Researcher: How can a binder cover exposed aromatic side chains while also satisfying the lysines and carboxylates around them? That is the problem posed by this site, formed by helices and a loop on the J domain of human mitochondrial DnaJ homolog subfamily A member 3.

The target sequence is: DYYQILGVPRNASQKEIKKAYYQLAKKYHPDTNKDDPKAKEKFSQLAEAYEVLSDEVKRKQYDAYG

The starting nanobody is: ELQLVESGGGLVQAGGSLTVSCAASGFIISRNHMGWSRQAPGKERELVAMIAIHDVLGYADTVEGRFTISRDNAKNTLYLQMNSLKPEDTAMYYCVAGVLRRDGSGYTVEFYWGQGTQVTVSG

Computed backbone of the complex, before any changes:
């Protein structure tokens, strides 16, 4: 669930989605997080969720069809 | 092939300003996660600034208010403008790209760094 991955509610605004992505992406960046062997995987999951939820057309499709 | 080429580094006096550039090829910077990292002598590489799609920006606490990340999508070029430079900003500055790649039904982010451009702040 993309909303769960970003830690935002399903009715989150674009501002809230961008803020959540910024904080998590900074945390899991390989030049910030050198000790977590899963940091790259976590960053990839965040990037995928943000790719969909930050685009209103893709977000509407995701909300409708999952 | 993907390439990141940094330029614009040099010697600058404390309190001065400098802008470094990263020319990218083989991918579109506006569709990917971009950033600048730096490595000072004897230290690990650290993230300095980042910019994501829809211009979501982030900065390390040590540079906030002094550095500005930006990009020119027409030139596919990333910039870091550095103001109020301090001797502790002396480092090799690397362009870093987090490039989204398709992986089955989803995406994987792969990270690439350039060879860097040296910034030396005398003080």

Modeller: All effects on binding here are estimated from computed structures, and none has been tested by experiment. Numbering runs sequentially along each chain, not by an antibody scheme. Each design is made from, and compared with, the best so far, the incumbent.

Researcher: What do the substitutions L57->M and V109->H do?

Modeller: The design is predicted to bind worse. In CDR3, H109 keeps valine's contacts with target F43 and S44 and adds a hydrogen bond to S44, while CDR2 position 57 still only grazes target Y22. A polar ring may suit the surface of F43 less well, but neither substitution is isolated.

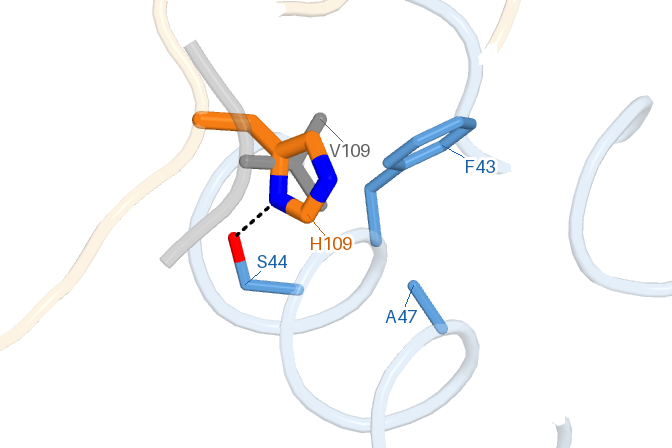
V109->H, with the old side chain gray, the new one orange, and target F43, S44 and A47 blue. Throughout, dashed lines are the polar contacts of just the one model drawn; the discussion ignores those that don't recur across predictions.

Researcher: And L57->I with R101->E?

Modeller: Predicted binding is about the same. Isoleucine, like leucine, only brushes target Y22, and binder position 101 has no lasting target contact with either charge.

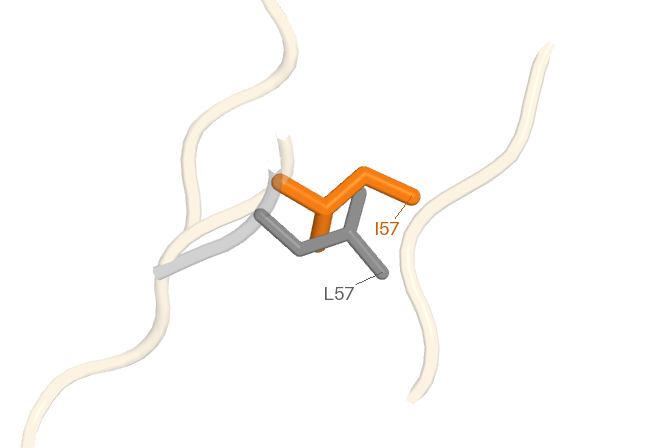
L57->I, with no target residue near enough to be drawn.

Researcher: What about V109->N, E110->R and F111->L together?

Modeller: That is a large predicted loss. In the incumbent, V109 rests on target F43 and S44, E110 pairs with target K40, and F111 lies against target H29, P30 and F43. The variant cannot be placed reliably, so its contacts are unknown. Reduced nonpolar cover and a positive charge facing K40 are plausible causes.

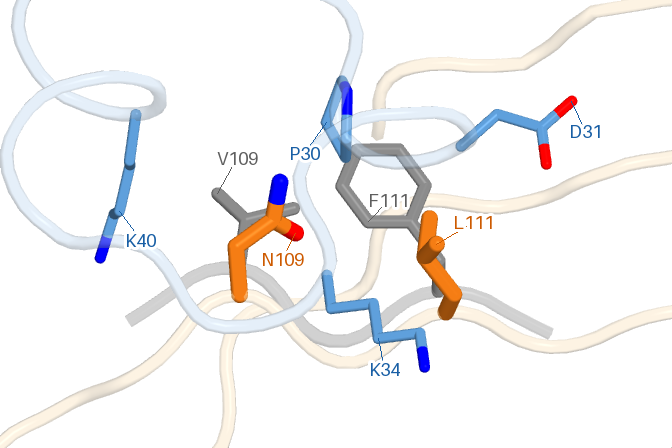
V109->N and F111->L, with the old binder laid onto the new pose, near target P30, D31, K34 and K40.

Researcher: How does V56->E with Y107->S fare?

Modeller: It comes out level in silico. Binder position 56 trades packing on target K18 and Y22 for a backbone hydrogen bond to K18, and S107 scarcely reaches target E48, where tyrosine rested. Those contacts seem dispensable or compensated.

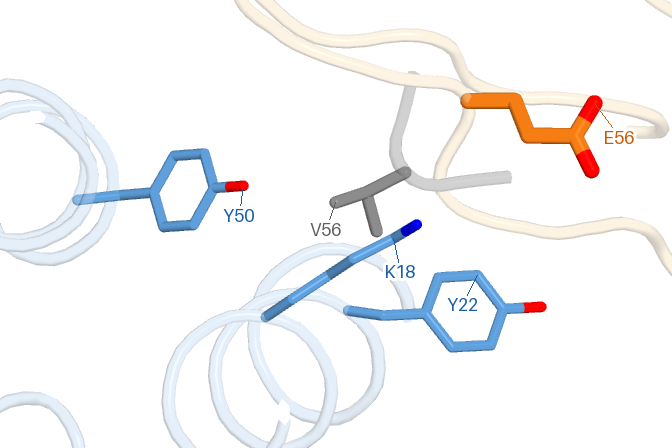
V56->E beside target K18, Y22 and Y50.

Researcher: Suppose the substitutions are S105->F, V109->M and E110->Y.

Modeller: Expected affinity hardly changes. M109 preserves valine's contacts with target F43 and S44, and F105 finds no steady partner. Y110 leans on target K40 in place of the salt bridge, suggesting that this charge pair is not essential.

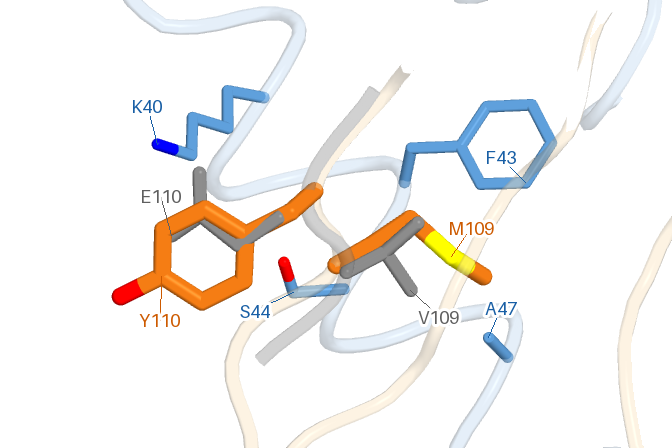
V109->M and E110->Y with target K40, F43, S44 and A47.

Researcher: What comes of H33->N and E110->D?

Modeller: A slight predicted gain, which makes this the incumbent. In CDR1, N33 stays against target F43 but gives up histidine's contact with target Y21, while the shorter D110 keeps the salt bridge to target K40. Elsewhere, binder H54 reaches target K18 and binder L100 reaches target E51. Neither substitution can take the credit alone.

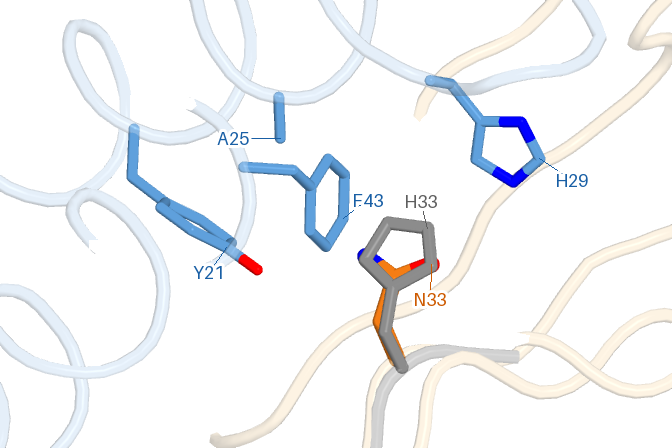
H33->N among target Y21, A25, H29 and F43.

Researcher: And R31->Y on its own?

Modeller: It is predicted to bind better and is carried forward. Neither side chain holds a steady target contact, so direct contacts do not explain the gain. The effect may be indirect: binder N33 gains a hydrogen bond to target Y21 and binder D55 settles against target K18, though other contacts are lost.

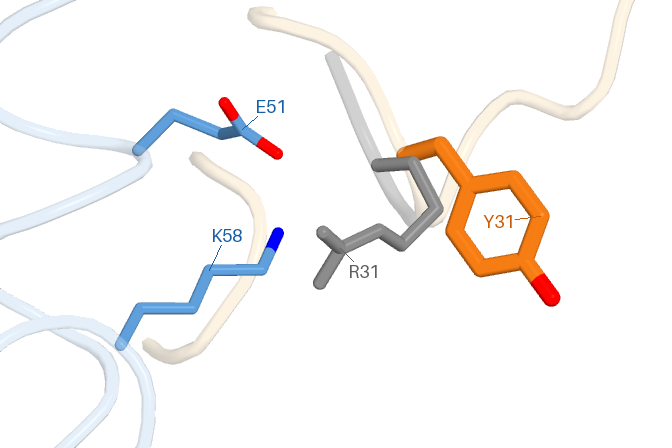
R31->Y with target E51 and K58.

Researcher: How about N33->V with H54->R?

Modeller: This pair is expected to enhance affinity, and both substitutions join the incumbent. R54 retains histidine's contacts with target S54, then adds a salt bridge to target D55 and a hydrogen bond to the backbone of target E51. Its long, positive side chain appears to suit this acidic patch despite target K58 nearby. V33 loses the hydrogen bond to target Y21 but offers target F43 a nonpolar partner, so either change may contribute.

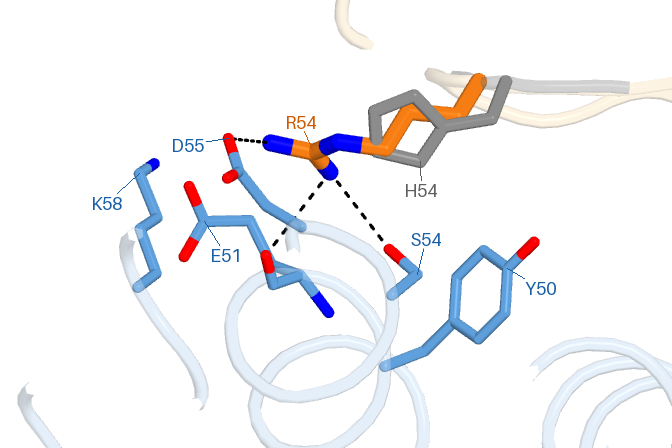
H54->R with target Y50, E51, S54, D55 and K58.

Researcher: What happens with R54->K, G58->Y and V96->N?

Modeller: The design underperforms in silico. K54 keeps the charge and the hydrogen bond to target S54, yet loses the links to target D55 and E51, so charge alone may not replace arginine's branched set of donors. Y58 adds packing on target Y22 and K26, and N96 exchanges packing on target H29 for a hydrogen bond. Their separate effects are unknown.

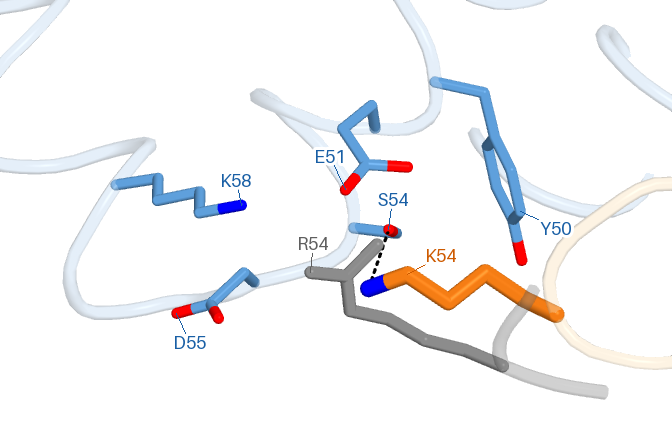
R54->K with target Y50, E51, S54, D55 and K58.

Researcher: And the single substitution G106->N?

Modeller: Predicted affinity is essentially unchanged, and the incumbent stays. Glycine only skims target E48, and asparagine finds no stable partner, so little seems at stake there.

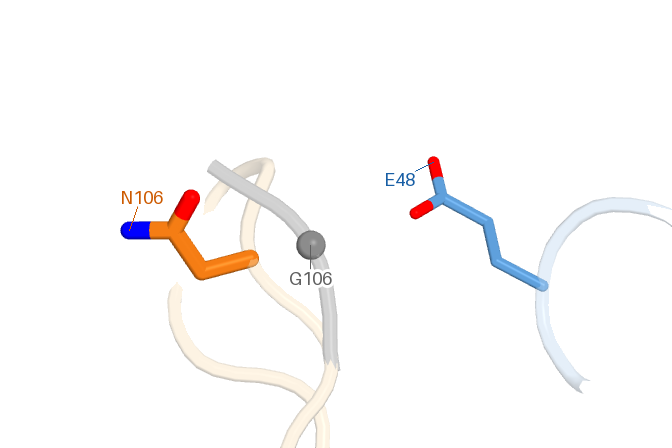
G106->N near target E48.

Researcher: What of R54->H, L57->I and T108->S?

Modeller: That design is predicted to bind more weakly. Of arginine's contacts, H54 retains only the hydrogen bond to target S54. In this incumbent, L57 nestles against target Y21, Y22 and Y50, whereas I57 merely brushes Y22. Binder position 108 remains marginal beside target S44, so the other two are the likelier causes.

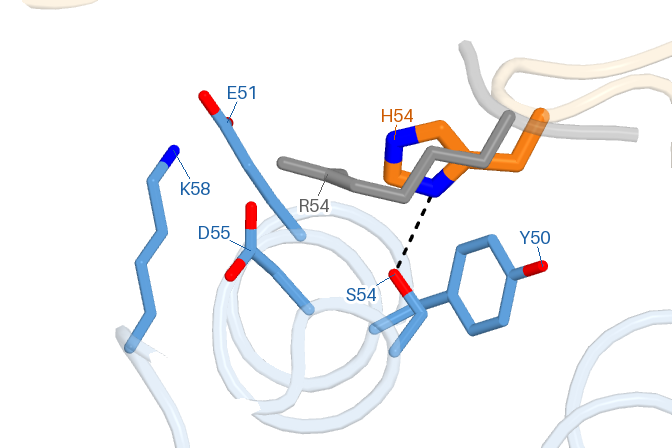
R54->H with target Y50, E51, S54, D55 and K58.

Researcher: How do R54->Q and L57->W compare?

Modeller: They bring a large predicted loss. Neutral Q54 hydrogen bonds to target S54 but cannot form the salt bridge with target D55. Despite its size, W57 hardly meets target Y22 and loses leucine's packing on the tyrosines. Shape probably matters more here than nonpolar area.

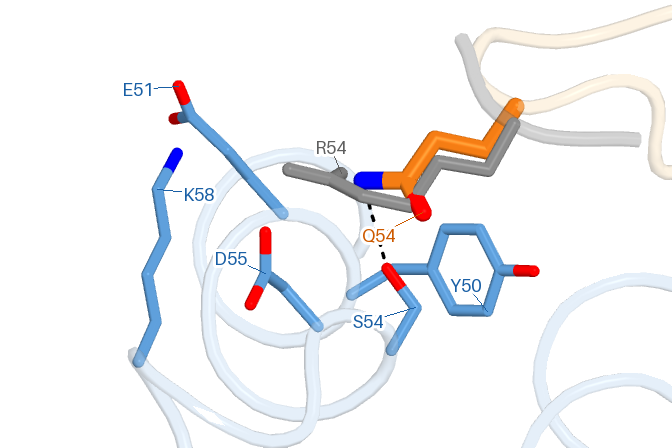
R54->Q with target Y50, E51, S54, D55 and K58.

Researcher: And R54->H paired with L57->T?

Modeller: It is expected to reduce affinity. H54 holds on to target S54 without reaching target E51 or D55, and the small T57 makes only glancing contact with target Y22. Again, a salt bridge and packing on the tyrosines disappear together, so their costs cannot be separated.

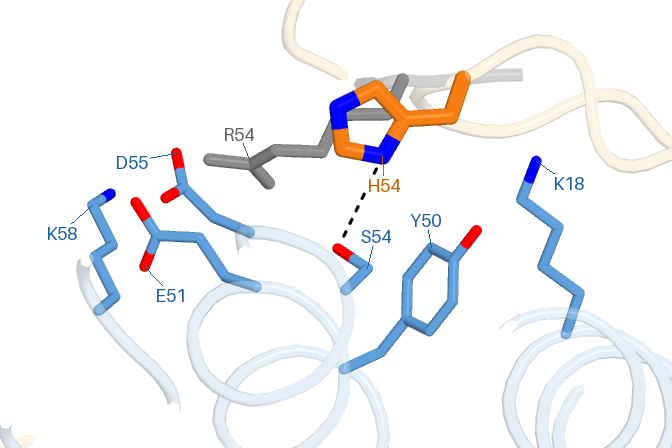
R54->H with target K18, Y50, E51, S54, D55 and K58.

Researcher: What do Y59->W and V109->G give?

Modeller: The design is predicted to bind far worse. W59 keeps the backbone hydrogen bond to target Y22. G109 makes one to target S44, but has no side chain to replace valine's packing on target K40, F43 and S44. That lost cover, perhaps with a more flexible loop, is the likelier cause.

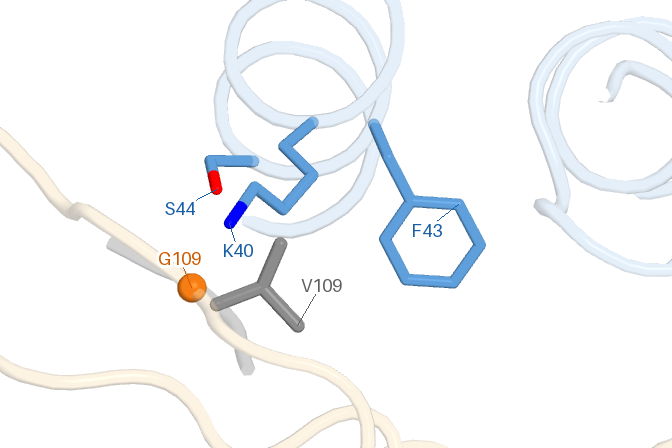
V109->G with target K40, F43 and S44.

Researcher: How does the combination of R54->W and D110->W do?

Modeller: It underperforms badly in silico. W54 lies on target Y50 and D55 and still hydrogen bonds to target S54, while W110 lies on target K40, but both salt bridges are gone. Since tyrosine is tolerated at binder position 110 in an earlier design, losing arginine or adding tryptophan's bulk may matter more than losing the acid.

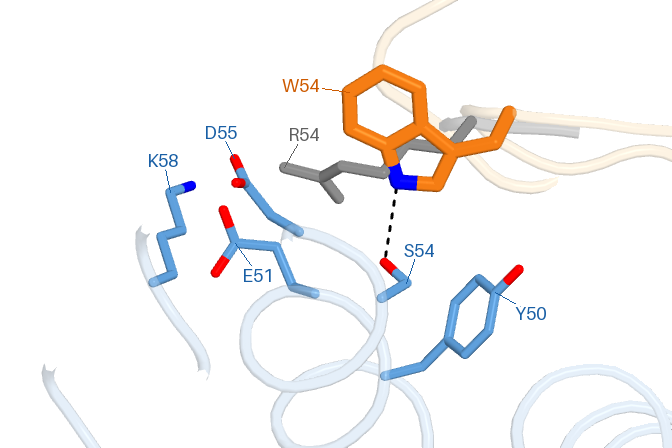
R54->W with target Y50, E51, S54, D55 and K58.

Researcher: What about V33->I, D55->G and L57->T?

Modeller: Binding is predicted to be much weaker. I33 still meets target F43, but glycine removes the salt bridge from binder D55 to target K18. T57 makes a backbone hydrogen bond to that lysine and leaves target Y21, Y22 and Y50. Binder R54 also loses its hydrogen bond to target S54, which suggests a broad loosening of CDR2.

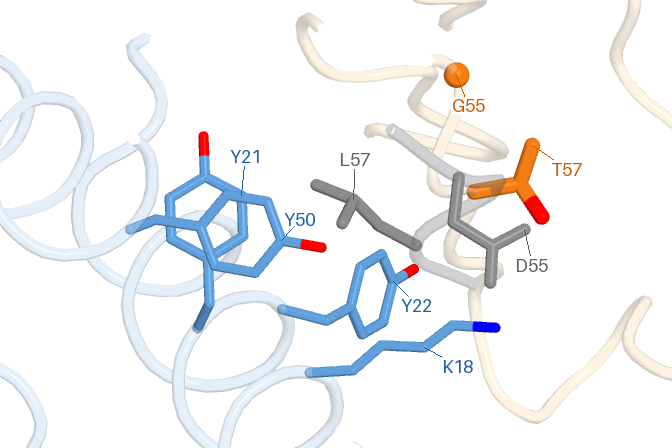
L57->T and D55->G with target K18, Y21, Y22 and Y50.

Researcher: And A52->L, I53->L and L57->I?

Modeller: This design is predicted to bind slightly more tightly and becomes the incumbent. Where alanine scarcely reached the target, L52 covers target Y21, Y22 and A25. Binder position 53 moves from target Y50 to target Y21 and A47, adding a backbone hydrogen bond to Y21. I57 has no steady contact, so the new leucines seem to take over much of the job of L57.

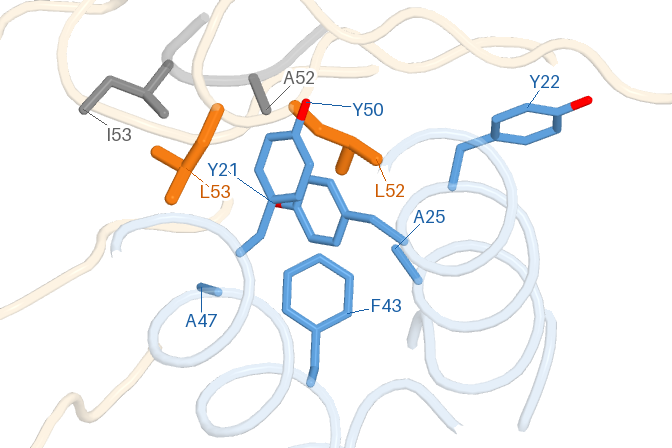
A52->L and I53->L with target Y21, Y22, A25, F43, A47 and Y50.

Researcher: What does F111->S do alone?

Modeller: It is expected to reduce affinity sharply. F111 spans target P30, K40 and F43, while serine just grazes P30. Binder framework residues S37 and R45 also lose contacts with target D31. This loss belongs to a single substitution, and it suggests that the ring both covers a nonpolar patch and helps seat the target's loop against the framework.

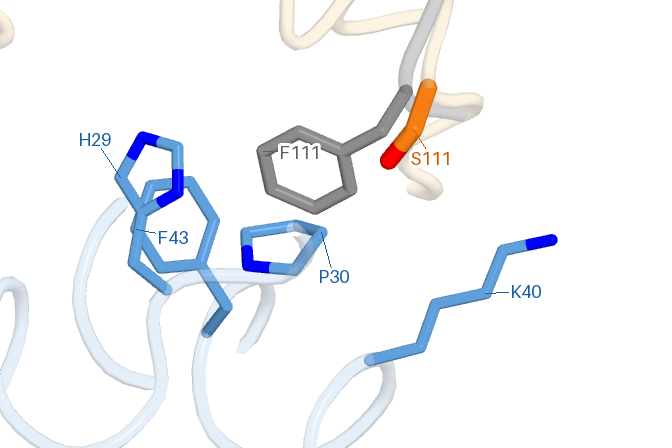
F111->S with target H29, P30, K40 and F43.

Researcher: Which design is best overall?

Modeller: The one carrying R31->Y, H33->V, A52->L, I53->L, H54->R, L57->I and E110->D. It is predicted to bind far better than the start, and its interface is modelled with confidence.

Its sequence is: ELQLVESGGGLVQAGGSLTVSCAASGFIISYNVMGWSRQAPGKERELVAMILLRDVIGYADTVEGRFTISRDNAKNTLYLQMNSLKPEDTAMYYCVAGVLRRDGSGYTVDFYWGQGTQVTVSG

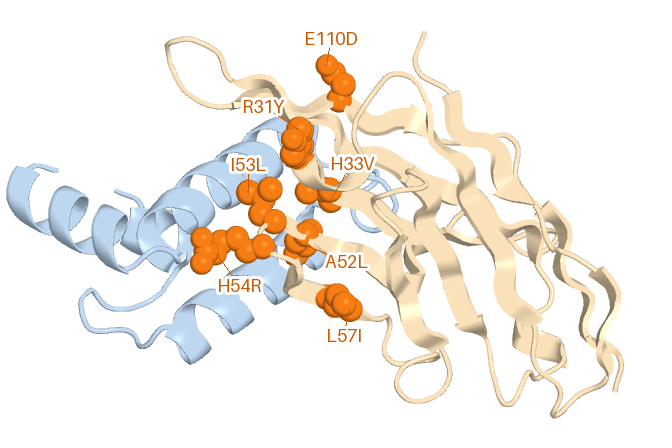
The whole final complex, with the target pale blue, the binder pale orange, and side chains that differ from the start as orange spheres.

Researcher: So what does this target want from a binder?

Modeller: The predictions favor nonpolar cover around target F43, supplied by binder F111, V109 and V33. The evidence is clearest for the ring at 111. At 109, methionine appears tolerated, while designs with glycine, asparagine or histidine fall behind. Target Y21 and Y22 seem to suit aliphatic side chains from CDR2, either L57 or L52 and L53, alongside V56.

Around that core, they favor matched polar partners. Binder S37, R45 and W113 engage target D31, although those positions are never varied, and binder D110 pairs with target K40, a bridge that appears replaceable. Arginine is preferred at binder position 54, with two cautions: it is only ever replaced alongside other substitutions, and in the best design it contacts target Y50 and S54 without the salt bridge to target D55. Tyrosine is favored over arginine at binder position 31, for reasons the contacts leave open.

The changes to avoid, on these predictions, are shrinking binder positions 109 or 111, withdrawing CDR2 from the target's tyrosines without replacement packing, and trading the charged residues at both 54 and 110 for bulky rings.